# Shaping a minibinder against Tegumental protein

A tryptophan, with its broad indole ring, sits in a strand of Tegumental protein, our target. The site around it combines strands, loops and a helix.

Target sequence: MSRSEVEVLKSDMPTEMKNFIIDQVDDTLREYNADSSRPIKLESLVTQLGRTLKQRYEGVWQVVILTGSYSAFSAYTPERLFHFKFGRFVVLVWQSSTY

Starting binder, 94 residues: GKKLNLYMWKEADNEEELKRIIRQTLKAVGIIAVDVSFDGKKLKLKAKLSKADRKKKDEPEPAELVVPESNAKIFRDDDGKIVLLGISEIEFLQ

A model of the two together, with the target as the first chain:
């Protein structure tokens, strides 16, 4: 189950929106987690996520995917922050509080 | 050298706001951006590891971070915002 690989670090976001974000990343990130020797190339995934969030939910979106730790918040629109791990990847998605 | 795999999609109204967002993101992963500039559609970045991430007193000075220009793309989207896509690999060199 793709949800069992998700470790929520901070969530201020509706469940349907979180599920959409997880669904967007899970196949790709699962493939990388299964083969750690594979060179990481996530430009297409990040582009897809940034663009689909903008189209589906409007507003200005910020996406970060990394291996390692992410230790700070940016200013964000209430109910529009989701920070989670998917195996060795850290994913952070938020809507900027600007216009 | 050390490598950081970092992928981002950042939107901003103008270059100065985009620079601030980039600096904030890098700081959150332990990187202090010494210089952030744009040359056409390319990001030029000079950065170093934060001293808060240093664990031993005898470690050498933090190395400058060199990001190849091909690892980041700057463009305008349909509503005129400036977008940064990339910074896929950041390698610490000296």
């Amino acid at each position: 189950m793709s949800r069992s690989e998700v470790e929520v670090l901070k969530s201020d976001m509706p469940t349907e929106m979180k599920n959409f974000i997880i669904d967007q990343v899970d196949d790709t990130l699962r493939e990388y987690n299964a083969d750690s020797s594979r060179p990481i190339k996530l430009e297409s995934l990040v582009t897809q996520l940034g663009r689909t969030l903008k189209q589906r939910y409007e507003g200005v979106w910020q996406v970060v995917i990394l291996t390692g730790s992410y230790s700070a918040f940016s200013a964000y629109t209430p109910e529009r922050l989701f920070h989670f791990k998917f195996g060795r990847f850290v994913v952070l998605v938020w809507q900027s509080s600007t216009y | 050298g050390k490598k950081l795999n970092l992928y981002m999609w950042k939107e901003a109204d103008n270059e100065e706001e985009l620079k601030r967002i980039i600096r904030q993101t890098l700081k959150a992963v332990g990187i202090i951006a010494v210089d952030v500039s744009f040359d056409g559609k390319k990001l030029k970045l000079k950065a170093k590891l934060s001293k808060a991430d240093r664990k031993k007193k005898d470690e050498p000075e933090p190395a400058e971070l060199v990001v190849p220009e091909s690892n980041a793309k700057i463009f305008r989207d349909d509503d005129g915002k400036i977008v940064l896509l990339g910074i896929s690999e950041i390698e610490f060199l000296q």

All structures and outcomes here are computed predictions about the interface, not measurements.

The binder's first strand begins paired with the target through backbone hydrogen bonds to V63, I65 and T67. Mutations always belong to the binder, and each variant is built on and compared with the incumbent, the best design so far.

## Y7K

Does Y7K leave binding intact?

Prediction: No, it severely impairs binding. In the binder's first strand, Y7 lies against target I40, K41, L42, E43 and V46 and donates hydrogen bonding to the backbone there. With lysine, no reliable complex emerges. A charge probably suits this largely nonpolar patch poorly. The starting design stays.

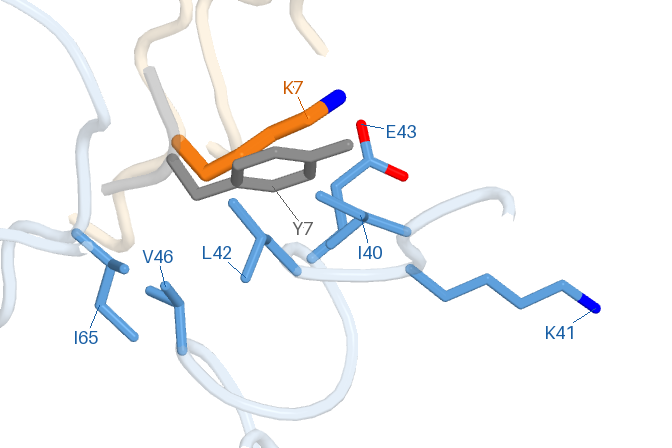
Y7K near target I40, L42, E43 and V46, with the old side chain gray, the new one orange and target residues blue. Each close-up shows one of several predicted models, with close polar atoms joined by dashes; a bond that most other predictions lack is treated as absent in the text.

## V29E

Is V29E likely to gain or lose affinity?

Prediction: Likely to lose a great deal. V29, in the binder's first helix, rests on target L66 and Y70. The glutamate variant cannot be placed with confidence, plausibly because burying a carboxylate against these side chains is costly. It is dropped.

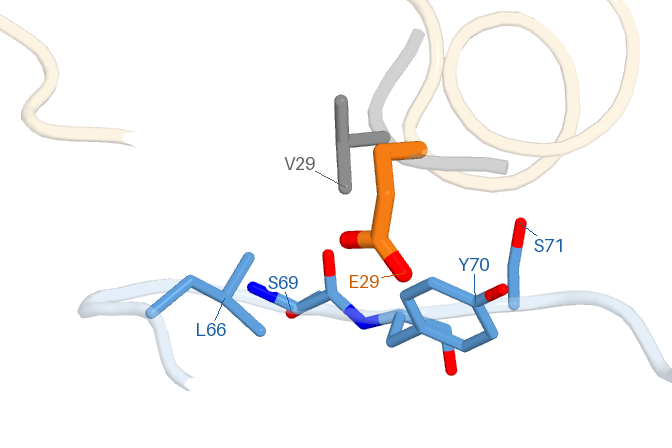
V29E, overlaid on the earlier pose, near target L66 and Y70.

## Y7V + W9L

Is Y7V + W9L enhancing, neutral or detrimental?

Prediction: Strongly detrimental. Both first-strand aromatics shrink: Y7, beside target L42 and V46, and W9, which covers target T47, G50, R51 and V63. The binding mode becomes uncertain. Lost surface coverage may be responsible, but this variant cannot separate the mutations. Neither is kept.

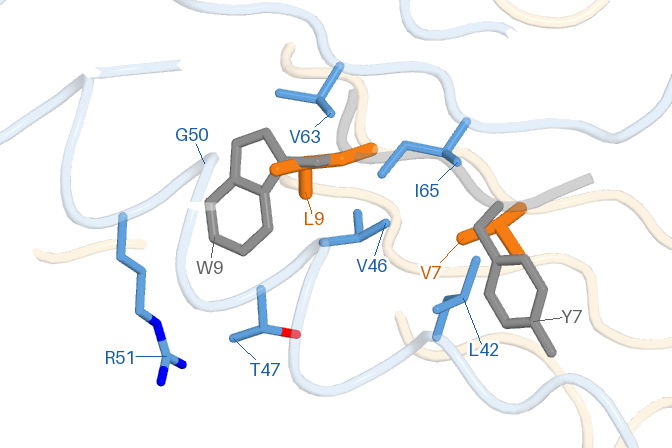
Y7V + W9L, overlaid on the earlier pose, near target L42, V46, G50 and V63.

## E11Q

Is E11Q a favourable change for binding?

Prediction: Yes, favourable. Binder E11, in the first strand, forms a salt bridge with target K54. Glutamine gives that up, but touches target V60 and hydrogen-bonds to the backbone of W61. Its amide can donate a hydrogen bond where a carboxylate cannot, which may explain the gain. Binder K2, K3 and L4 also engage target S69 and Y70, though a few contacts elsewhere fade. This becomes the incumbent.

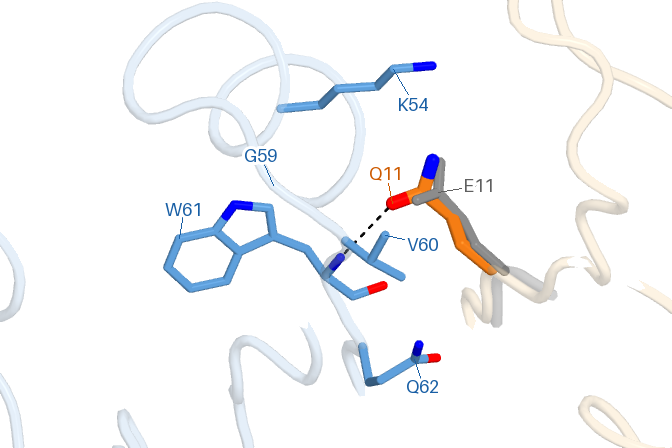
E11Q beside target K54, V60, W61 and Q62.

## M8E

Does binding survive M8E?

Prediction: No, it suffers badly. M8, in the binder's first strand, leans on target V64. With glutamate, the model finds no dependable arrangement, suggesting that this face of the paired strands resists charge. Methionine stays.

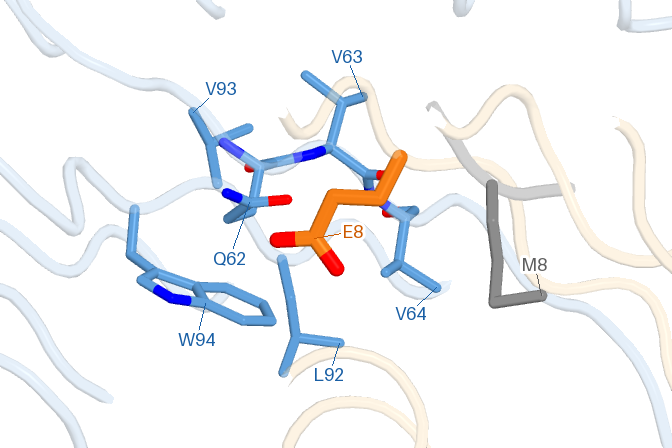
M8E, overlaid on the earlier pose, near target V64, L92 and W94.

## A28M + V29I

Should A28M + V29I gain or lose affinity?

Prediction: Likely to gain. In the binder's first helix, A28 only grazes target F73 and L92. Methionine reaches target Y76, P78, L81, L92 and W94, while its backbone hydrogen-bonds to S74. Isoleucine at binder position 29 keeps target L66 and adds F73. Fuller hydrophobic packing is the probable benefit, though neither mutation can be credited alone. Both join E11Q in the incumbent.

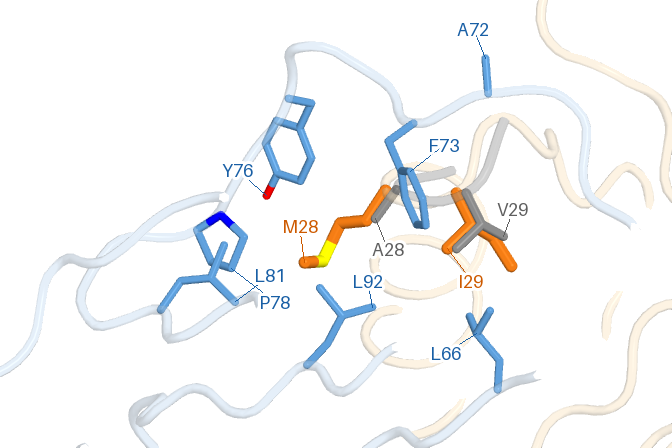
A28M + V29I among target L66, F73, Y76, P78, L81 and L92.

## L4S + D13N

How does L4S + D13N classify: enhancing, neutral or detrimental?

Prediction: Highly detrimental. L4, early in the binder's first strand, nestles against target L66, S69 and Y70, whereas loop residue D13 has no lasting target contact. The variant has no trustworthy placement. Losing leucine's nonpolar bulk is the likelier cause, although D13N is not ruled out. Both are discarded.

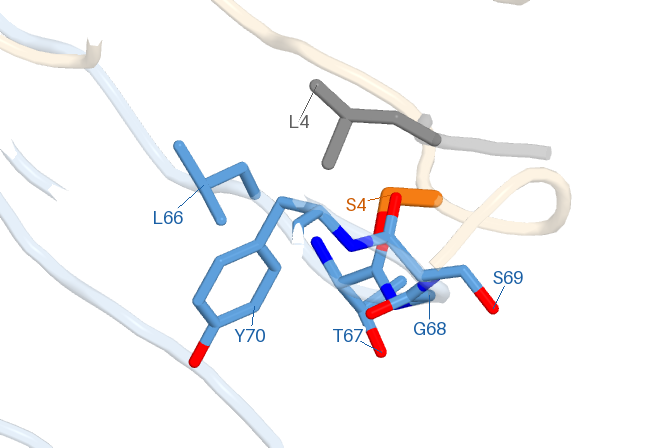
L4S, overlaid on the earlier pose, near target L66, S69 and Y70.

## L4F + N5A

Would L4F + N5A favour binding?

Prediction: No, it is very unfavourable. Of leucine's target partners, phenylalanine keeps only Y70. Alanine at binder position 5 retains backbone pairing with target T67 and adds contact there, but binder K2 and K3 lose target S69. The rigid ring may dislodge the start of the strand, though the mutations are not separated. The incumbent stands.

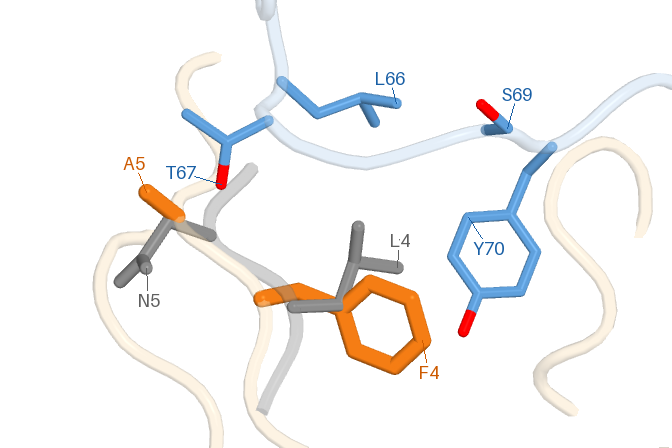
L4F + N5A beside target L66, T67, S69 and Y70.

## L4F + F92R

Does L4F + F92R preserve binding?

Prediction: No, it greatly weakens it. F4 merely brushes target T67 and Y70. F92, in the binder's sixth strand, lies against target Y70, and arginine there holds no stable contact. Binder K2 and K3 again release target S69, hinting at a problem with the shared L4F, although F92R may contribute. Neither is adopted.

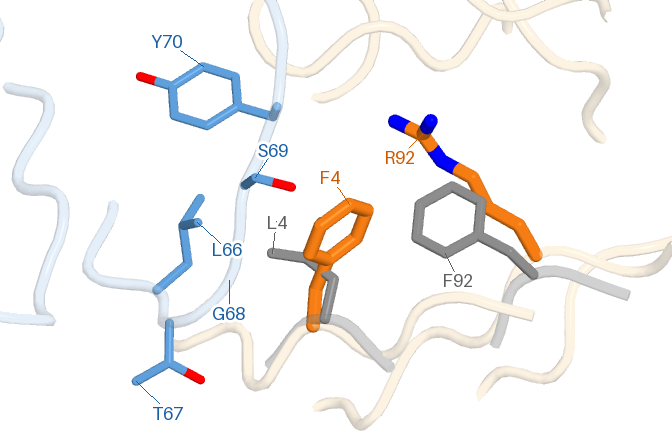
L4F + F92R with target L66, T67, S69 and Y70.

## Q11N + I21L

Is affinity likely to rise or fall with Q11N + I21L?

Prediction: Likely to fall sharply. Asparagine loses binder Q11's contacts with target V60, W61 and Q62, and only skims K54. In the first helix, binder I21 rests on target Q62, which leucine hardly reaches. The shorter amide may fall short of the target backbone, but either mutation could be responsible. Both are dropped.

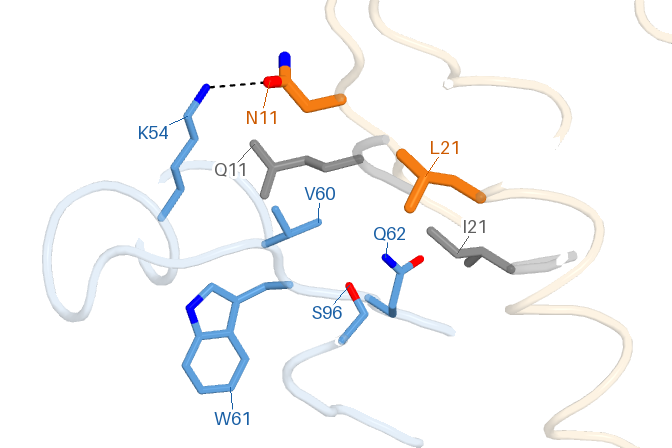
Q11N + I21L near target K54, V60, W61, Q62 and S96.

## K10R

Is the effect of K10R enhancing, neutral or detrimental?

Prediction: Detrimental. K10, in the binder's first strand, touches target Q62. Arginine keeps that contact, adds a hydrogen bond to it and reaches target W94. These apparent gains do not explain the poorer result. Lysine stays.

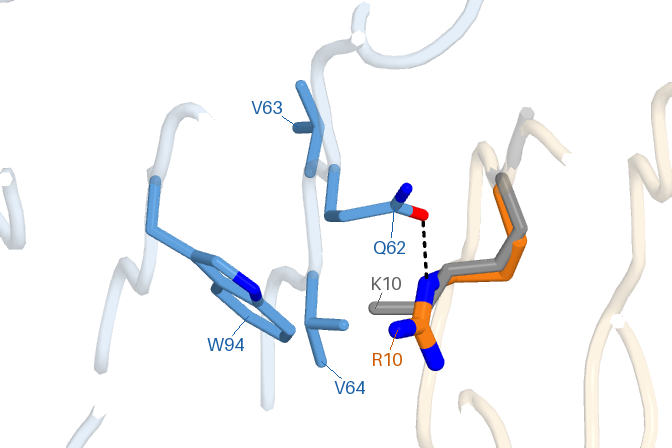
K10R beside target Q62, V64 and W94.

## L4T

Could you say whether L4T is favourable?

Prediction: No, markedly unfavourable. Leucine's packing against target L66, S69 and Y70 gives way to glancing contact with L66 and T67. This lone mutation shows that binder position 4 matters in itself. With the serine and phenylalanine variants, it suggests a need for leucine's shape as well as its hydrophobicity. L4 is retained.

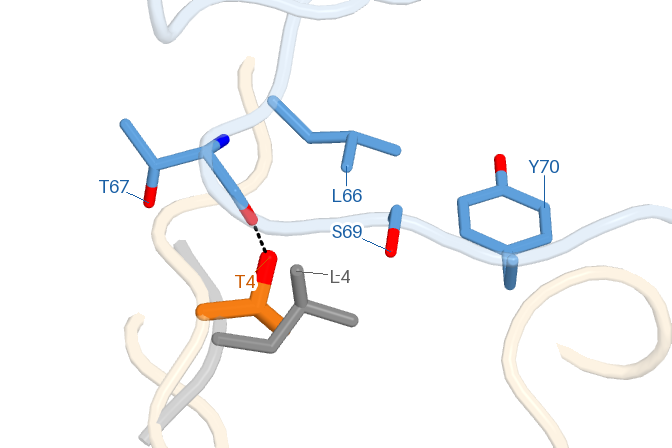
L4T near target L66, T67, S69 and Y70.

## L6G

Does L6G leave binding intact?

Prediction: No, it impairs binding heavily. Binder L6 sits against target V64 and L66, and the glycine variant settles into no convincing complex. Glycine removes the side chain and loosens the backbone, probably harming both packing and strand pairing. The incumbent is unchanged.

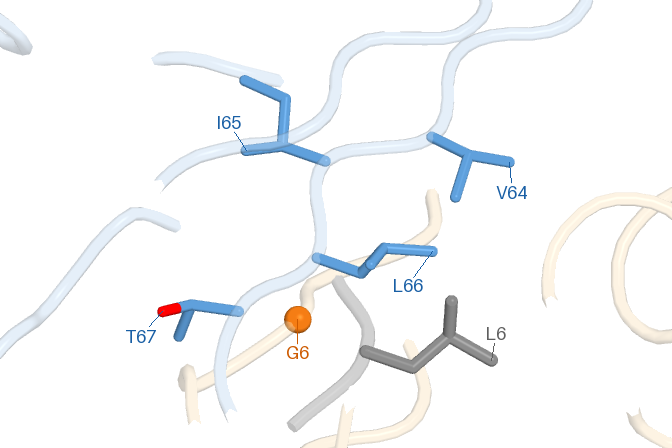
L6G, overlaid on the earlier pose, near target V64 and L66.

## Y7V + K27R

Is Y7V + K27R likely to gain or lose affinity?

Prediction: Likely to gain. Valine gives up tyrosine's packing and hydrogen bond with target I40, but keeps L42, picks up E43 and V46, and stays paired with I65. In the binder's first helix, R27 lies against target Y76 as lysine does. Credit cannot be divided, but position 7 evidently accepts a small nonpolar residue here. That points to W9L in the earlier Y7V + W9L loss, although the background has since changed. Both mutations enter the incumbent.

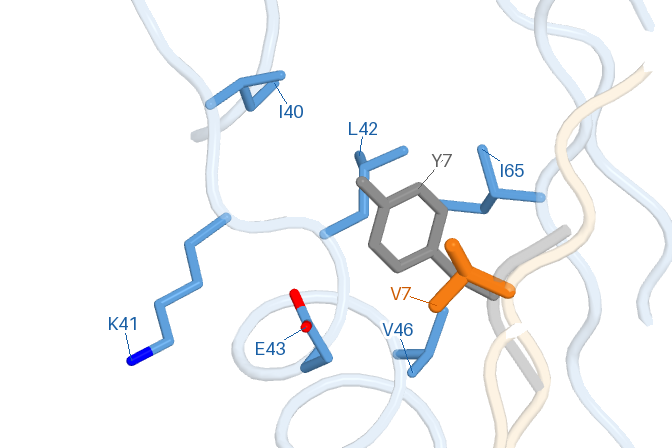
Y7V beside target I40, L42, E43, V46 and I65.

## Q24R + E61D

Which describes Q24R + E61D: enhancing, neutral or detrimental?

Prediction: Strongly detrimental. Q24, in the binder's first helix, touches target Y76 and W94 and hydrogen-bonds to the latter. Arginine keeps only Y76, and some first-strand contacts also slip. Binder loop position 61 stays clear of the target with either acid, so losing W94 is the more plausible, though unproven, cause. Neither is kept.

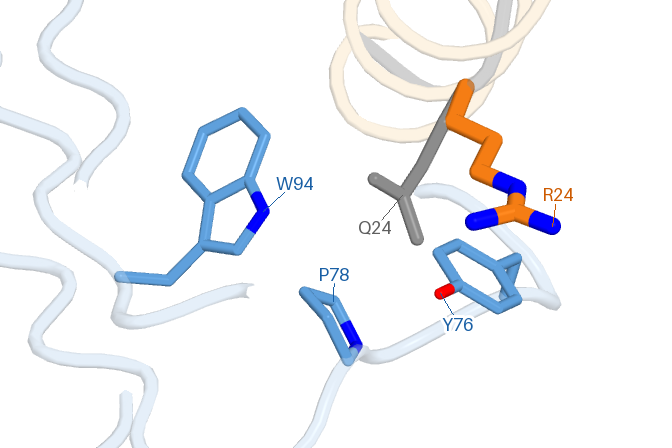
Q24R near target Y76, P78 and W94.

## W9Y + M28A

Is W9Y + M28A a favourable change?

Prediction: No, deeply unfavourable. Binder W9 spans target V46, T47, G50, W61 and V63, while binder M28 fits among target P78, L81, L92 and W94. With both made smaller, the complex cannot be modelled reliably. Probably too little hydrophobic contact remains, though each mutation's share is unknown. The incumbent holds.

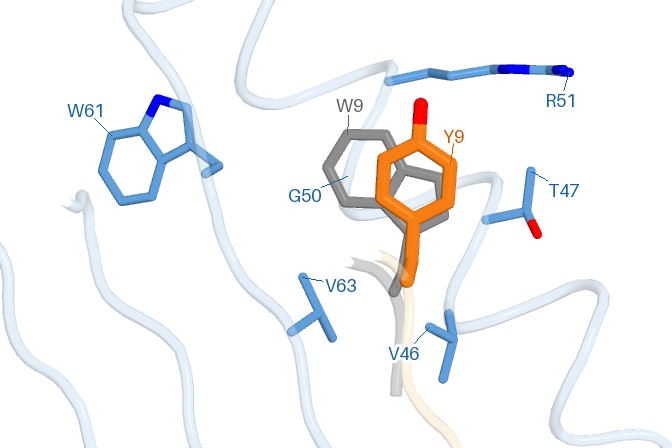
W9Y near target V46, T47, G50, W61 and V63.

## S88I

Does binding hold up with S88I?

Prediction: Yes, and it improves. Position 88, in the binder's sixth strand, makes no persistent target contact as serine or isoleucine. Elsewhere, binder M8 gains contact with target V64 and binder K81 loses target V60. Isoleucine favours strands and might steady the fold, but the contacts offer no clear explanation. S88I is carried forward.

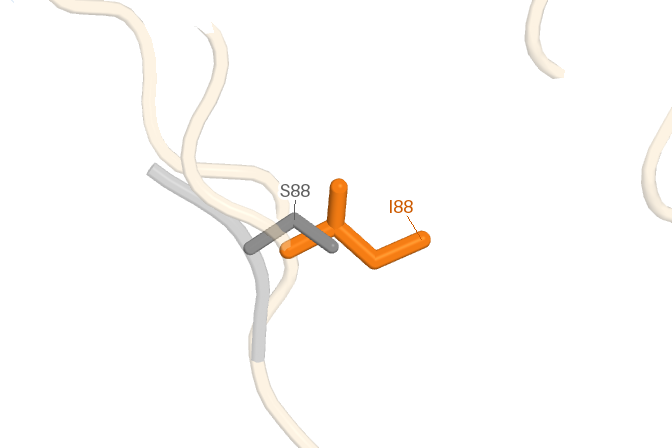
S88I, with no target residue close enough to draw.

## Y7V + E11Q + K27R + A28M + V29I + S88I

These mutations together give the best design overall, predicted to bind far better than the start and with a confidently modelled interface.

Final sequence: GKKLNLVMWKQADNEEELKRIIRQTLRMIGIIAVDVSFDGKKLKLKAKLSKADRKKKDEPEPAELVVPESNAKIFRDDDGKIVLLGIIEIEFLQ

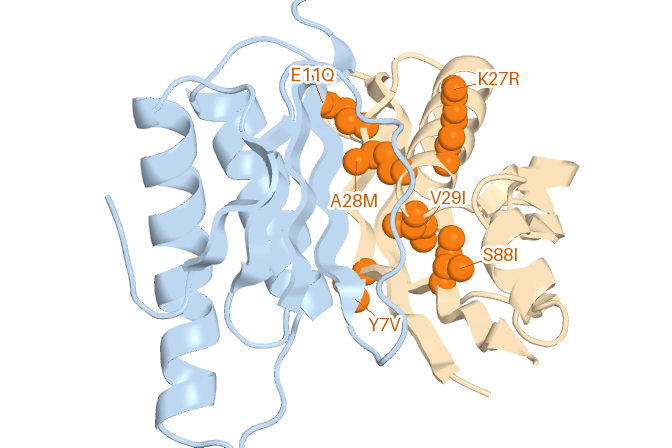
The whole final complex, with the target pale blue, the binder pale orange and side chains differing from the start as orange spheres.

## What this target wants

The predictions favour a binder strand paired with target V63, I65, T67 and S69, carrying mostly nonpolar side chains. They favour leucine at binder position 4, by target Y70, and hydrophobic residues at 6 and 8, over target V64 and L66. Position 7 accepts valine or tyrosine beside target L42. Tryptophan is the safest choice at 9, where target G50 leaves room for a broad ring, although it is only replaced in paired mutations. At 11, glutamine reaching the backbone of target W61 is preferred to a salt bridge.

The binder's first helix carries the other main patch. The best models have glutamine at 24, hydrogen-bonded to target W94, methionine at 28 among target P78, L81, L92 and W94, and isoleucine at 29 against target F73. Binder D77 and D79 keep salt bridges with target K54, though their importance is untested.

The predictions argue against lysine at binder position 7, glutamate at 8 or 29, glycine at 6, arginine at 10, and small polar residues or phenylalanine at 4. Extra contacts alone do not guarantee better predicted binding.